# Nanobody substitutions against a hemerythrin-like protein

The target is a hemerythrin-like domain-containing protein from Pseudomonadota.

Target sequence: MDQTHNEFISLVNQLAESERDNFIRLFEQLVRHTHAHFESEGQLMELYRFPAIREHMDEHQRVLGELDRFAEKVARGSLAMGRDYVTNHLPGWFDLHARTMDSALAAHLKLHGNR

Starting nanobody, numbered sequentially along the chain: DVQLVESGGGLVQAGGSLRVSCAASGRTYYTRAMGWFRQAPGKEREFVAAIKLDSGSTYYADSVKGRFTISRDSAKNTVYLQMNSLKPEDTAVYYCAAAYFVLSSLIGRLDAYDYWGQGTQVTVSS

Backbone model:
């Protein structure tokens, strides 16, 4: 069970229902949380010698790049694109990413078993 | 784990120039900003300059604007601070800092940075 995954889901749900000032604050929290989460995933992937680590890190960089750009706009009060992203795109991506990462890690550990 | 190592400090006469460097190593893939802060004896650490690594956008404290230039070598994970027209007031230990994430409006805040180097001394004599 991943506490950071639960925190991510909670933040996304709060953002979906939030008004302007809460949205700005929560969006910054989401971006900061996502950066920390992906850094932790990178450490985990290196520790277990995850075979597709470069591809996963490239996907992390793409998502972080989008979030960083939206964070600047949201901080200036321009919310529409950031709201669309966290409402309509990010949750689906996150769900697929989490399932894909868990499945690939489990398969990797099965093949290399307790090393 | 990001390690930052500054170099290039030294003694220089007023009006002179000096370039300091900060090499980042370790888990740098997630680092989005790097910057320079300085601390003179008896004073608090203050912002000097920063660069956003994804966009290349640069930011400067008013006291150094027009005299200092921050730049990067993305191939080497290194940022530079070119300091021209140096004044005795620029004498300080210069610290490199790196952040996983920072809004441009907060780029000058000490608490926005996750990793720090040990500093390099710059001394400007009259």
């Amino acid at each position: 069970m991943d506490q950071t995954h639960n925190e991510f889901i909670s933040l996304v749900n709060q953002l979906a229902e939030s008004e302007r000032d809460n949205f700005i604050r929560l969006f910054e929290q989401l971006v900061r949380h996502t950066h920390a989460h992906f850094e932790s995933e990178g450490q985990l992937m290196e520790l277990y010698r995850f075979p597709a680590i470069r591809e996963h890190m490239d996907e992390h960089q793409r998502v972080l790049g989008e979030l960083d750009r939206f964070a600047e706009k949201v901080a200036r009060g321009s919310l529409a694109m950031g709201r669309d992203y966290v409402t309509n795109h990010l949750p689906g991506w996150f769900d697929l990413h989490a399932r894909t990462m868990d499945s690939a890690l489990a398969a990797h550990l099965k093949l290399h078993g307790n090393r | 784990d990001v390690q930052l190592v500054e170099s290039g400090g030294g003694l220089v006469q007023a009006g002179g120039s000096l370039r300091v460097s900060c090499a980042a190593s370790g888990r740098t893939y997630y680092t989005r900003a790097m910057g320079w802060f300085r601390q003179a004896p008896g004073k608090e650490r203050e912002f000097v300059a920063a660069i956003k690594l994804d966009s290349g956008s640069t930011y400067y404290a008013d006291s150094v604007k027009g005299r200092f230039t921050i730049s990067r070598d993305s191939a080497k994970n290194t940022v530079y601070l070119q300091m021209n027209s140096l004044k005795p007031e620029d004498t300080a230990v210069y610290y490199c800092a790196a952040a996983y994430f920072v809004l441009s409006s907060l780029i000058g805040r000490l608490d926005a940075y996750d990793y720090w180097g040990q500093g390099t001394q710059v001394t400007v004599s009259s």

All structures and outcomes here are computed rather than measured, so every effect on binding is a prediction.

## Trial 1: L53W/D54S/Y100I

These substitutions replace the binder's Leu53 and Asp54 in CDR2 and Tyr100 in CDR3. Their original contacts are unknown because the starting design cannot be placed reliably on the target. The variant comes out ahead in the prediction and becomes the current lead.

Ile100 rests against target His35 and Ala36, with a backbone hydrogen bond to His35, while Trp53 and Ser54 make no lasting contact. Isoleucine may fit this helical surface well, but its effect cannot be separated from the others.

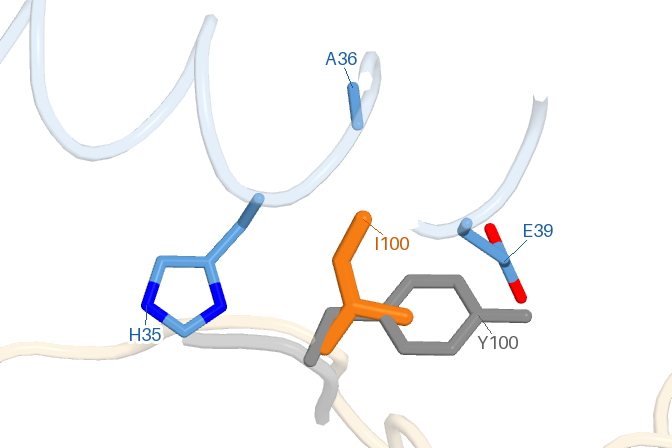
Y100I beside target His35, Ala36 and Glu39, with the old side chain in gray, the new one in orange and target residues in blue. The close-ups each come from a single predicted structure, whose polar contacts are dashed; a bond that most other predictions lack is treated as absent in the text.

## Trial 2: T31I

Isoleucine replaces the binder's Thr31, a CDR1 residue with no consistent target partner. The result is expected to be a stronger binder, and the substitution is kept.

Ile31 finds no partner either, but binder Ile100 now also touches target Glu39. The benefit may be indirect, perhaps through how the loops settle.

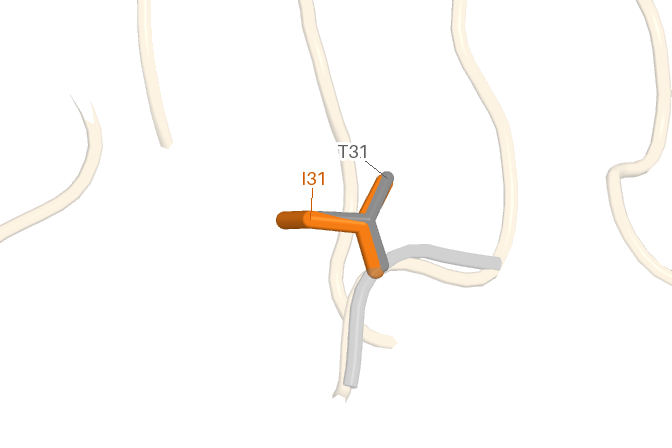
T31I, with no target residue near enough to draw.

## Trial 3: Y115N

Tyr115 in the binder's CDR3, which hydrogen-bonds to target Glu39, becomes asparagine. This design comes out behind in the prediction, so Tyr115 stays.

Asn115 makes no stable contact. Although it can donate hydrogen bonds, it is probably too short to reach the carboxylate.

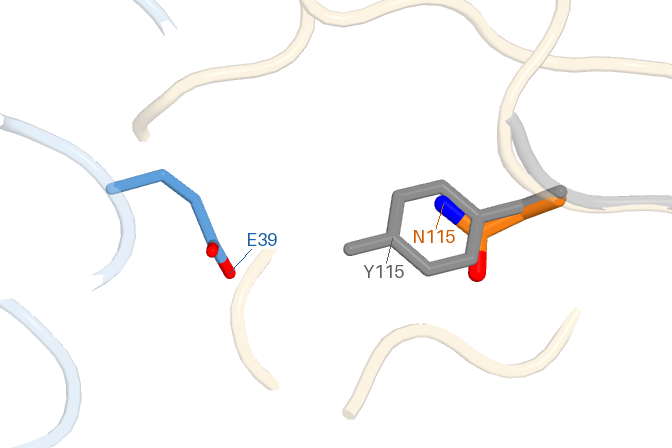
Y115N with target Glu39.

## Trial 4: F101L

Leucine replaces binder Phe101, which lies in CDR3 against target Val31, Arg32, His35 and Ala71. The variant is expected to be a much weaker binder and is dropped.

No dependable binding orientation remains. Leucine is also hydrophobic, which suggests that this patch needs the reach and flat face of a ring.

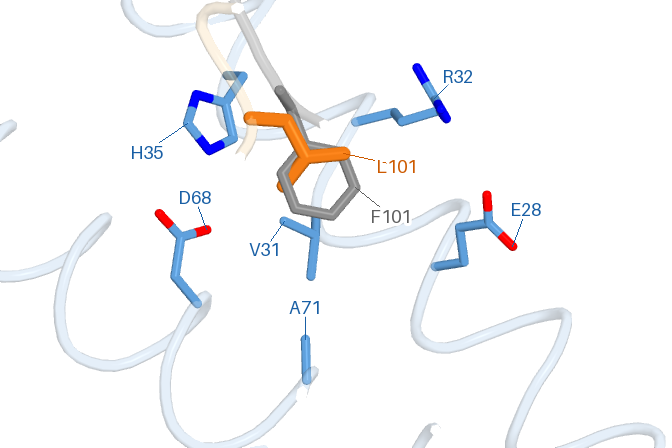
F101L among target Val31, Arg32, His35 and Ala71.

## Trial 5: Y30G

Glycine replaces Tyr30 in the binder's CDR1. The tyrosine nestles among target Phe38, Glu39, Gly42, Met57, His60 and Leu64, hydrogen-bonding to His60 and the Phe38 backbone. The prediction puts this variant far behind, and the current lead stands.

The binder's placement becomes uncertain. Removing the side chain likely empties an anchoring pocket and may also loosen the loop.

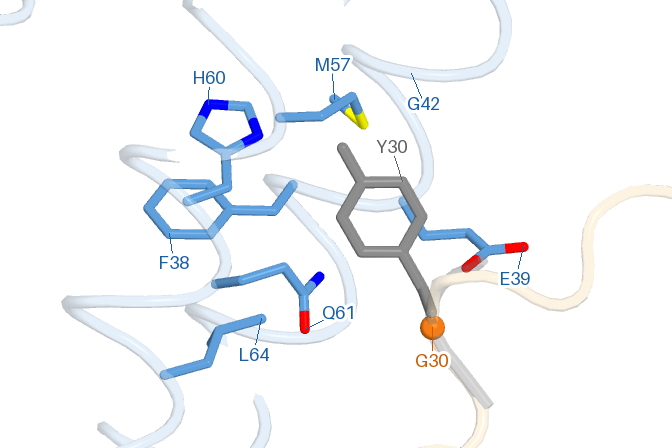
Y30G among target Phe38, Met57, His60 and Leu64.

## Trial 6: L106K

The binder's Leu106, in CDR3, has no persistent target contact and changes to lysine. The design comes out ahead in the prediction and takes over as the current lead.

Lys106 lies against target Glu28 and forms a salt bridge with it. A long, positive side chain appears to reach an acidic partner that leucine cannot use.

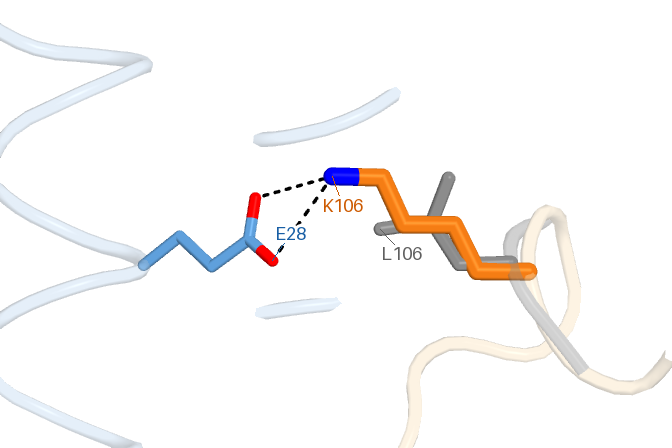
L106K with target Glu28.

## Trial 7: A112E

Glutamate replaces binder Ala112, another CDR3 residue without a regular partner. A stronger binder is expected, and Glu112 carries forward.

The new carboxylate forms a salt bridge with target Arg32 but also sits near the negative charge of target Glu28. The attraction apparently outweighs the repulsion.

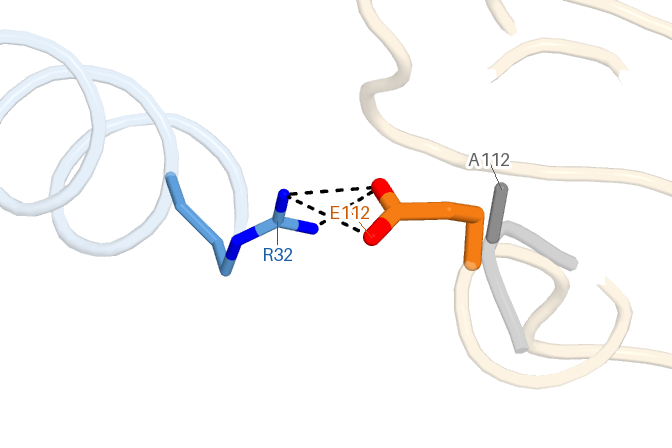
A112E with target Arg32.

## Trial 8: I100Y/V102I/E112A

All three substitutions fall in the binder's CDR3. Ile100 touches target Ala36 and Glu39 and makes a backbone hydrogen bond to His35. Val102 grazes target Glu72, and Glu112 pairs with target Arg32. The combination comes out far behind in the prediction and is discarded.

Tyr100 keeps the backbone bond but loses the packing, Ile102 still only brushes Glu72, and Ala112 gives up the salt bridge. Binder Tyr115 also loses its hydrogen bond to target Glu39. Undoing trial 7 probably explains part of the decline, and a poorer fit at position 100 may add to it.

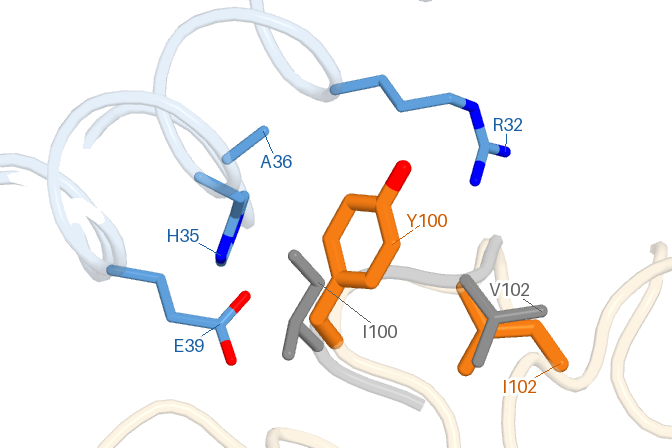
I100Y/V102I near target Arg32, His35, Ala36 and Glu39.

## Trial 9: F101Y

This substitution adds a hydroxyl to binder Phe101, whose ring meets target Val31, Arg32, His35 and Ala71. The variant is expected to be a weaker binder, so phenylalanine remains.

Tyr101 loses Ala71 while holding the other contacts, and binder Glu112 is no longer close to target Glu28. The hydroxyl may be hard to accommodate, so an aromatic ring alone seems insufficient.

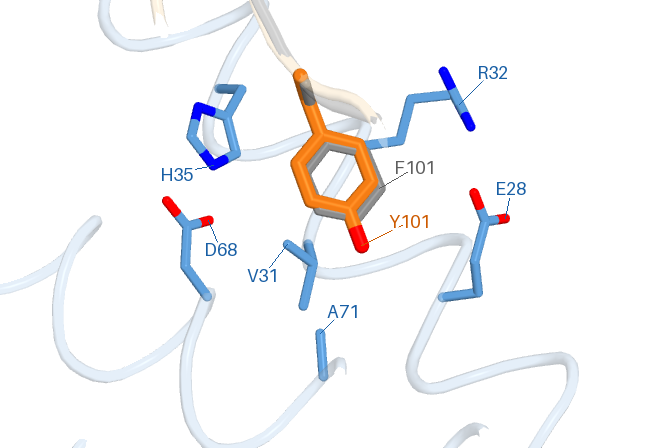
F101Y beside target Val31, Arg32, His35 and Ala71.

## Trial 10: Y29F/Y30G/F101L

Y29F joins the substitutions from trials 4 and 5. Tyr29, in the binder's CDR1, leans on target Met57 and Gln61, with a hydrogen bond to Asp58 and a backbone one to Gln61. Tyr30 occupies the pocket by target His60, and Phe101 the patch by target Val31. In the prediction, the design lands far behind, and nothing is kept.

The complex cannot be modelled with confidence. Y30G and F101L each have that effect alone, so little can be learned about Y29F.

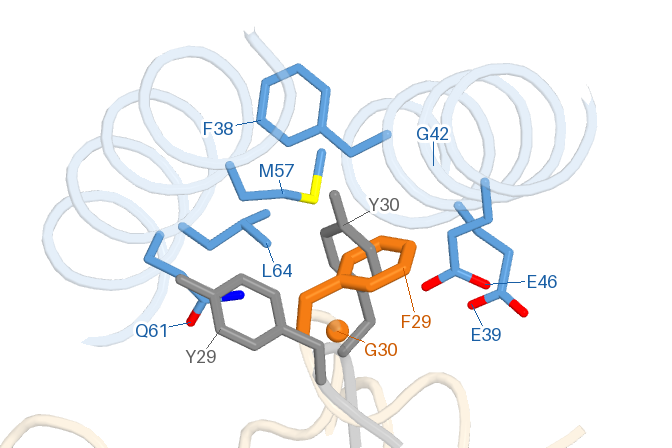
Y29F/Y30G near target Phe38, Met57, Gln61 and Leu64.

## Trial 11: R27L/A33V/K52R

In the binder's CDR1, Arg27 touches target Gln43 and Glu46, forming a salt bridge with the latter, while Ala33 has no stable contact. Lys52 in CDR2 pairs with target Glu72. With all three replaced, the design comes out ahead in the prediction and becomes the current lead.

Leu27 settles against target Gly42 and Gln43, Val33 has no steady partner, and Arg52 preserves the Glu72 salt bridge. Leucine's packing may offset the lost Glu46 pairing, but no single substitution can be credited.

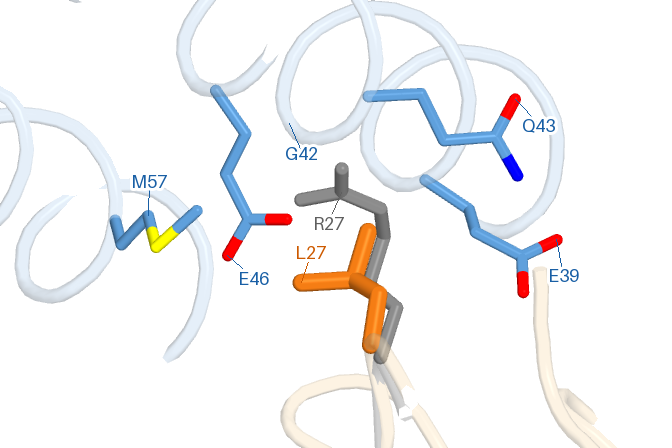
R27L near target Gly42, Gln43 and Glu46.

## Trial 12: Y29Q/Y30S/F101M

This trial removes the binder's rings at Tyr29, beside target Met57 and Gln61, at Tyr30, in the His60 pocket, and at Phe101, whose contacts now include target Glu28. A much weaker binder is expected, and the current lead is unchanged.

The variant has no reliable position on the target. Serine and methionine probably cannot reproduce the ring packing, consistent with the single substitutions at 30 and 101.

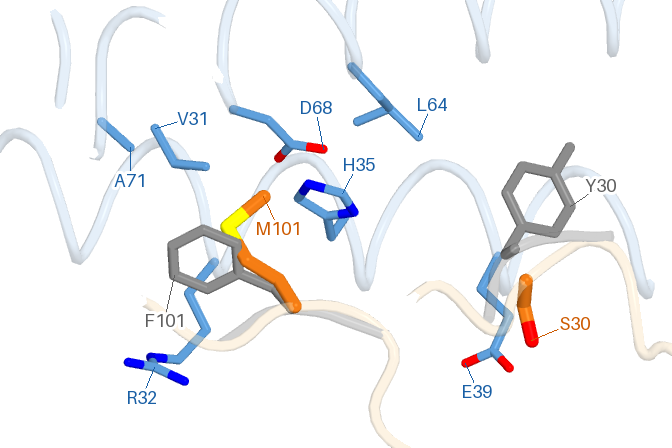
Y30S/F101M laid onto the earlier design's pose, near target Val31, His35, Glu39 and Leu64.

## Trial 13: Y29T

Threonine replaces binder Tyr29, which contacts target Met57, Asp58 and Gln61. The two designs come out about level in the prediction, and the current lead keeps its tyrosine.

Thr29 retains only the backbone hydrogen bond to Gln61. The ring packing and the bond to Asp58 therefore seem to add little, however useful they look in the structure.

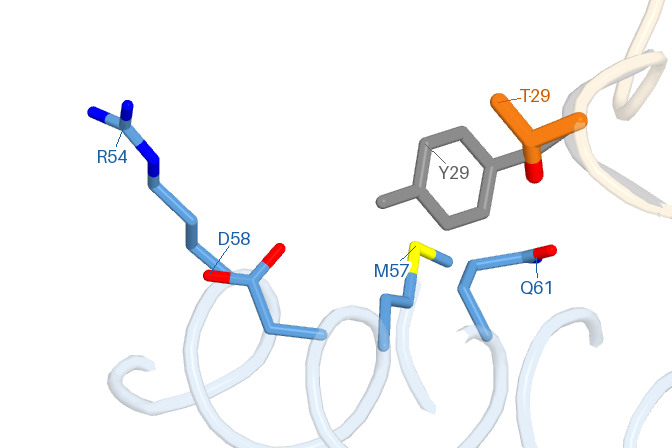
Y29T beside target Arg54, Met57, Asp58 and Gln61.

## Trial 14: Y29W/R32Y/F101D

The binder's own Arg32, in CDR1, lies against target His35 and Leu64, hydrogen-bonds to Gln61 and forms a salt bridge with Asp68. It changes along with Tyr29, by target Met57, and Phe101, by target Val31. The variant falls far behind in the prediction and is set aside.

No trustworthy arrangement of the complex emerges. A charge in place of the Phe101 ring and removal of Asp68's partner are both plausible causes, though neither is isolated.

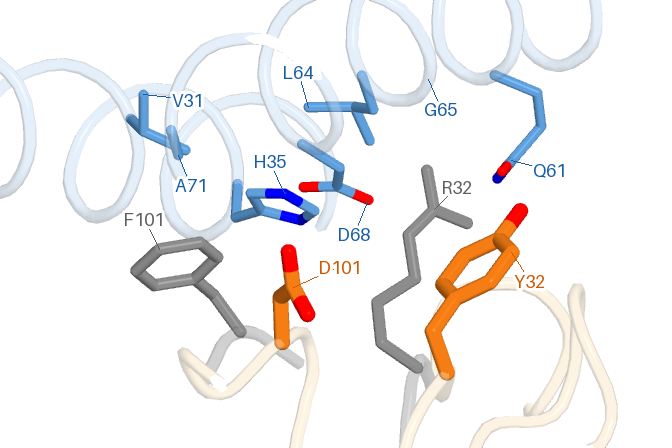
R32Y/F101D laid onto the earlier design's pose, near target Val31, His35, Leu64 and Asp68.

## Trial 15: Y30E/R32N/S104Y

Before these substitutions, binder Tyr30 fills the pocket by target His60, and binder Arg32 pairs with target Asp68. Ser104 in CDR3 hydrogen-bonds to target Glu72 through both backbone and side chain. The new design is expected to be a far weaker binder and is not adopted.

Its placement is too uncertain to assign contacts. Glutamate likely suits the largely hydrophobic pocket poorly, and the other substitutions may cost polar bonds.

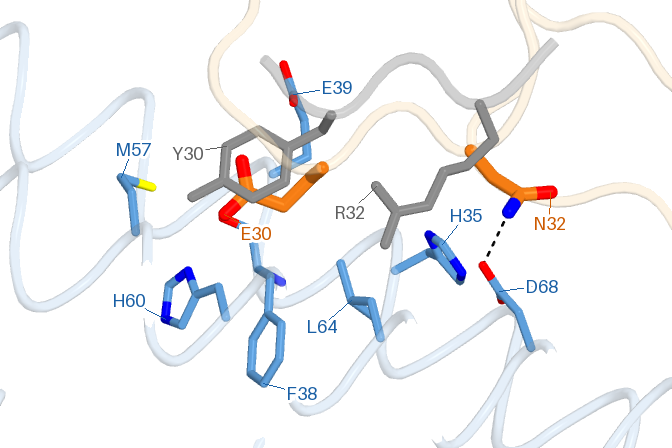
Y30E/R32N near target His35, Phe38, His60 and Asp68.

## Trial 16: Y30F

Phenylalanine removes only the hydroxyl from binder Tyr30, which hydrogen-bonds to target His60 and the Phe38 backbone. The variant comes out behind in the prediction, so Tyr30 is retained.

Phe30 still touches target Phe38, Glu39, Gly42, Met57 and Leu64, but the hydrogen bonds and the His60 packing are gone. The setback is smaller than with glycine, suggesting that ring and hydroxyl both contribute.

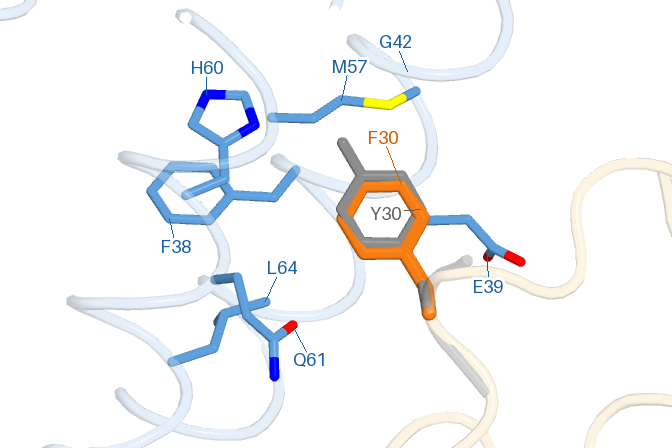
Y30F among target Phe38, Met57, His60 and Leu64.

## Final design: R27L/T31I/A33V/K52R/L53W/D54S/Y100I/L106K/A112E

The best design is the one from trial 11. It is expected to be a much stronger binder than the start, and its interface with the target's helices is modelled with confidence.

Final sequence: DVQLVESGGGLVQAGGSLRVSCAASGLTYYIRVMGWFRQAPGKEREFVAAIRWSSGSTYYADSVKGRFTISRDSAKNTVYLQMNSLKPEDTAVYYCAAAIFVLSSKIGRLDEYDYWGQGTQVTVSS

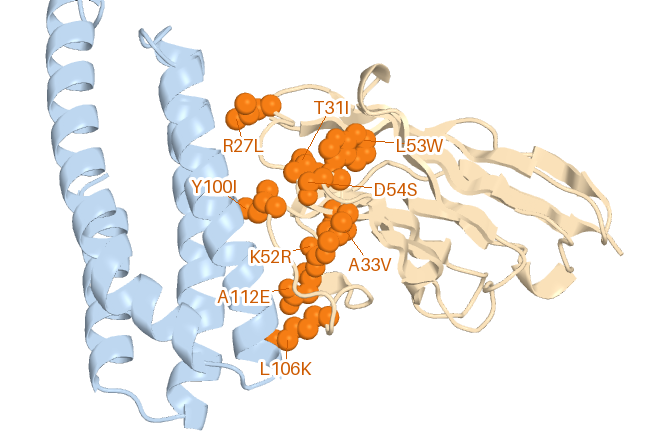
The final complex, with the target in pale blue, the binder in pale orange and side chains that differ from the start as orange spheres.

## What this target wants from a binder

The predictions favor aromatic anchors at binder positions 30 and 101: tyrosine at 30, to pack and hydrogen-bond between target Phe38 and His60, and phenylalanine at 101, against target Val31, His35 and Ala71. Around them, they favor polar side chains long enough to reach a complementary partner: Lys106 for target Glu28, Glu112 for target Arg32 and Tyr115 for target Glu39.

The favored design also pairs binder Arg32 with target Asp68, and binder Arg52 and Ser104 with target Glu72. Its Leu27, Ile100 and Leu103 add aliphatic packing. None of these is tested alone. Isoleucine is preferred to threonine at 31 despite lacking a steady contact, and position 29 tolerates threonine.

The predictions argue against removing either anchor ring, exchanging tyrosine and phenylalanine at either anchor, or shortening residue 115.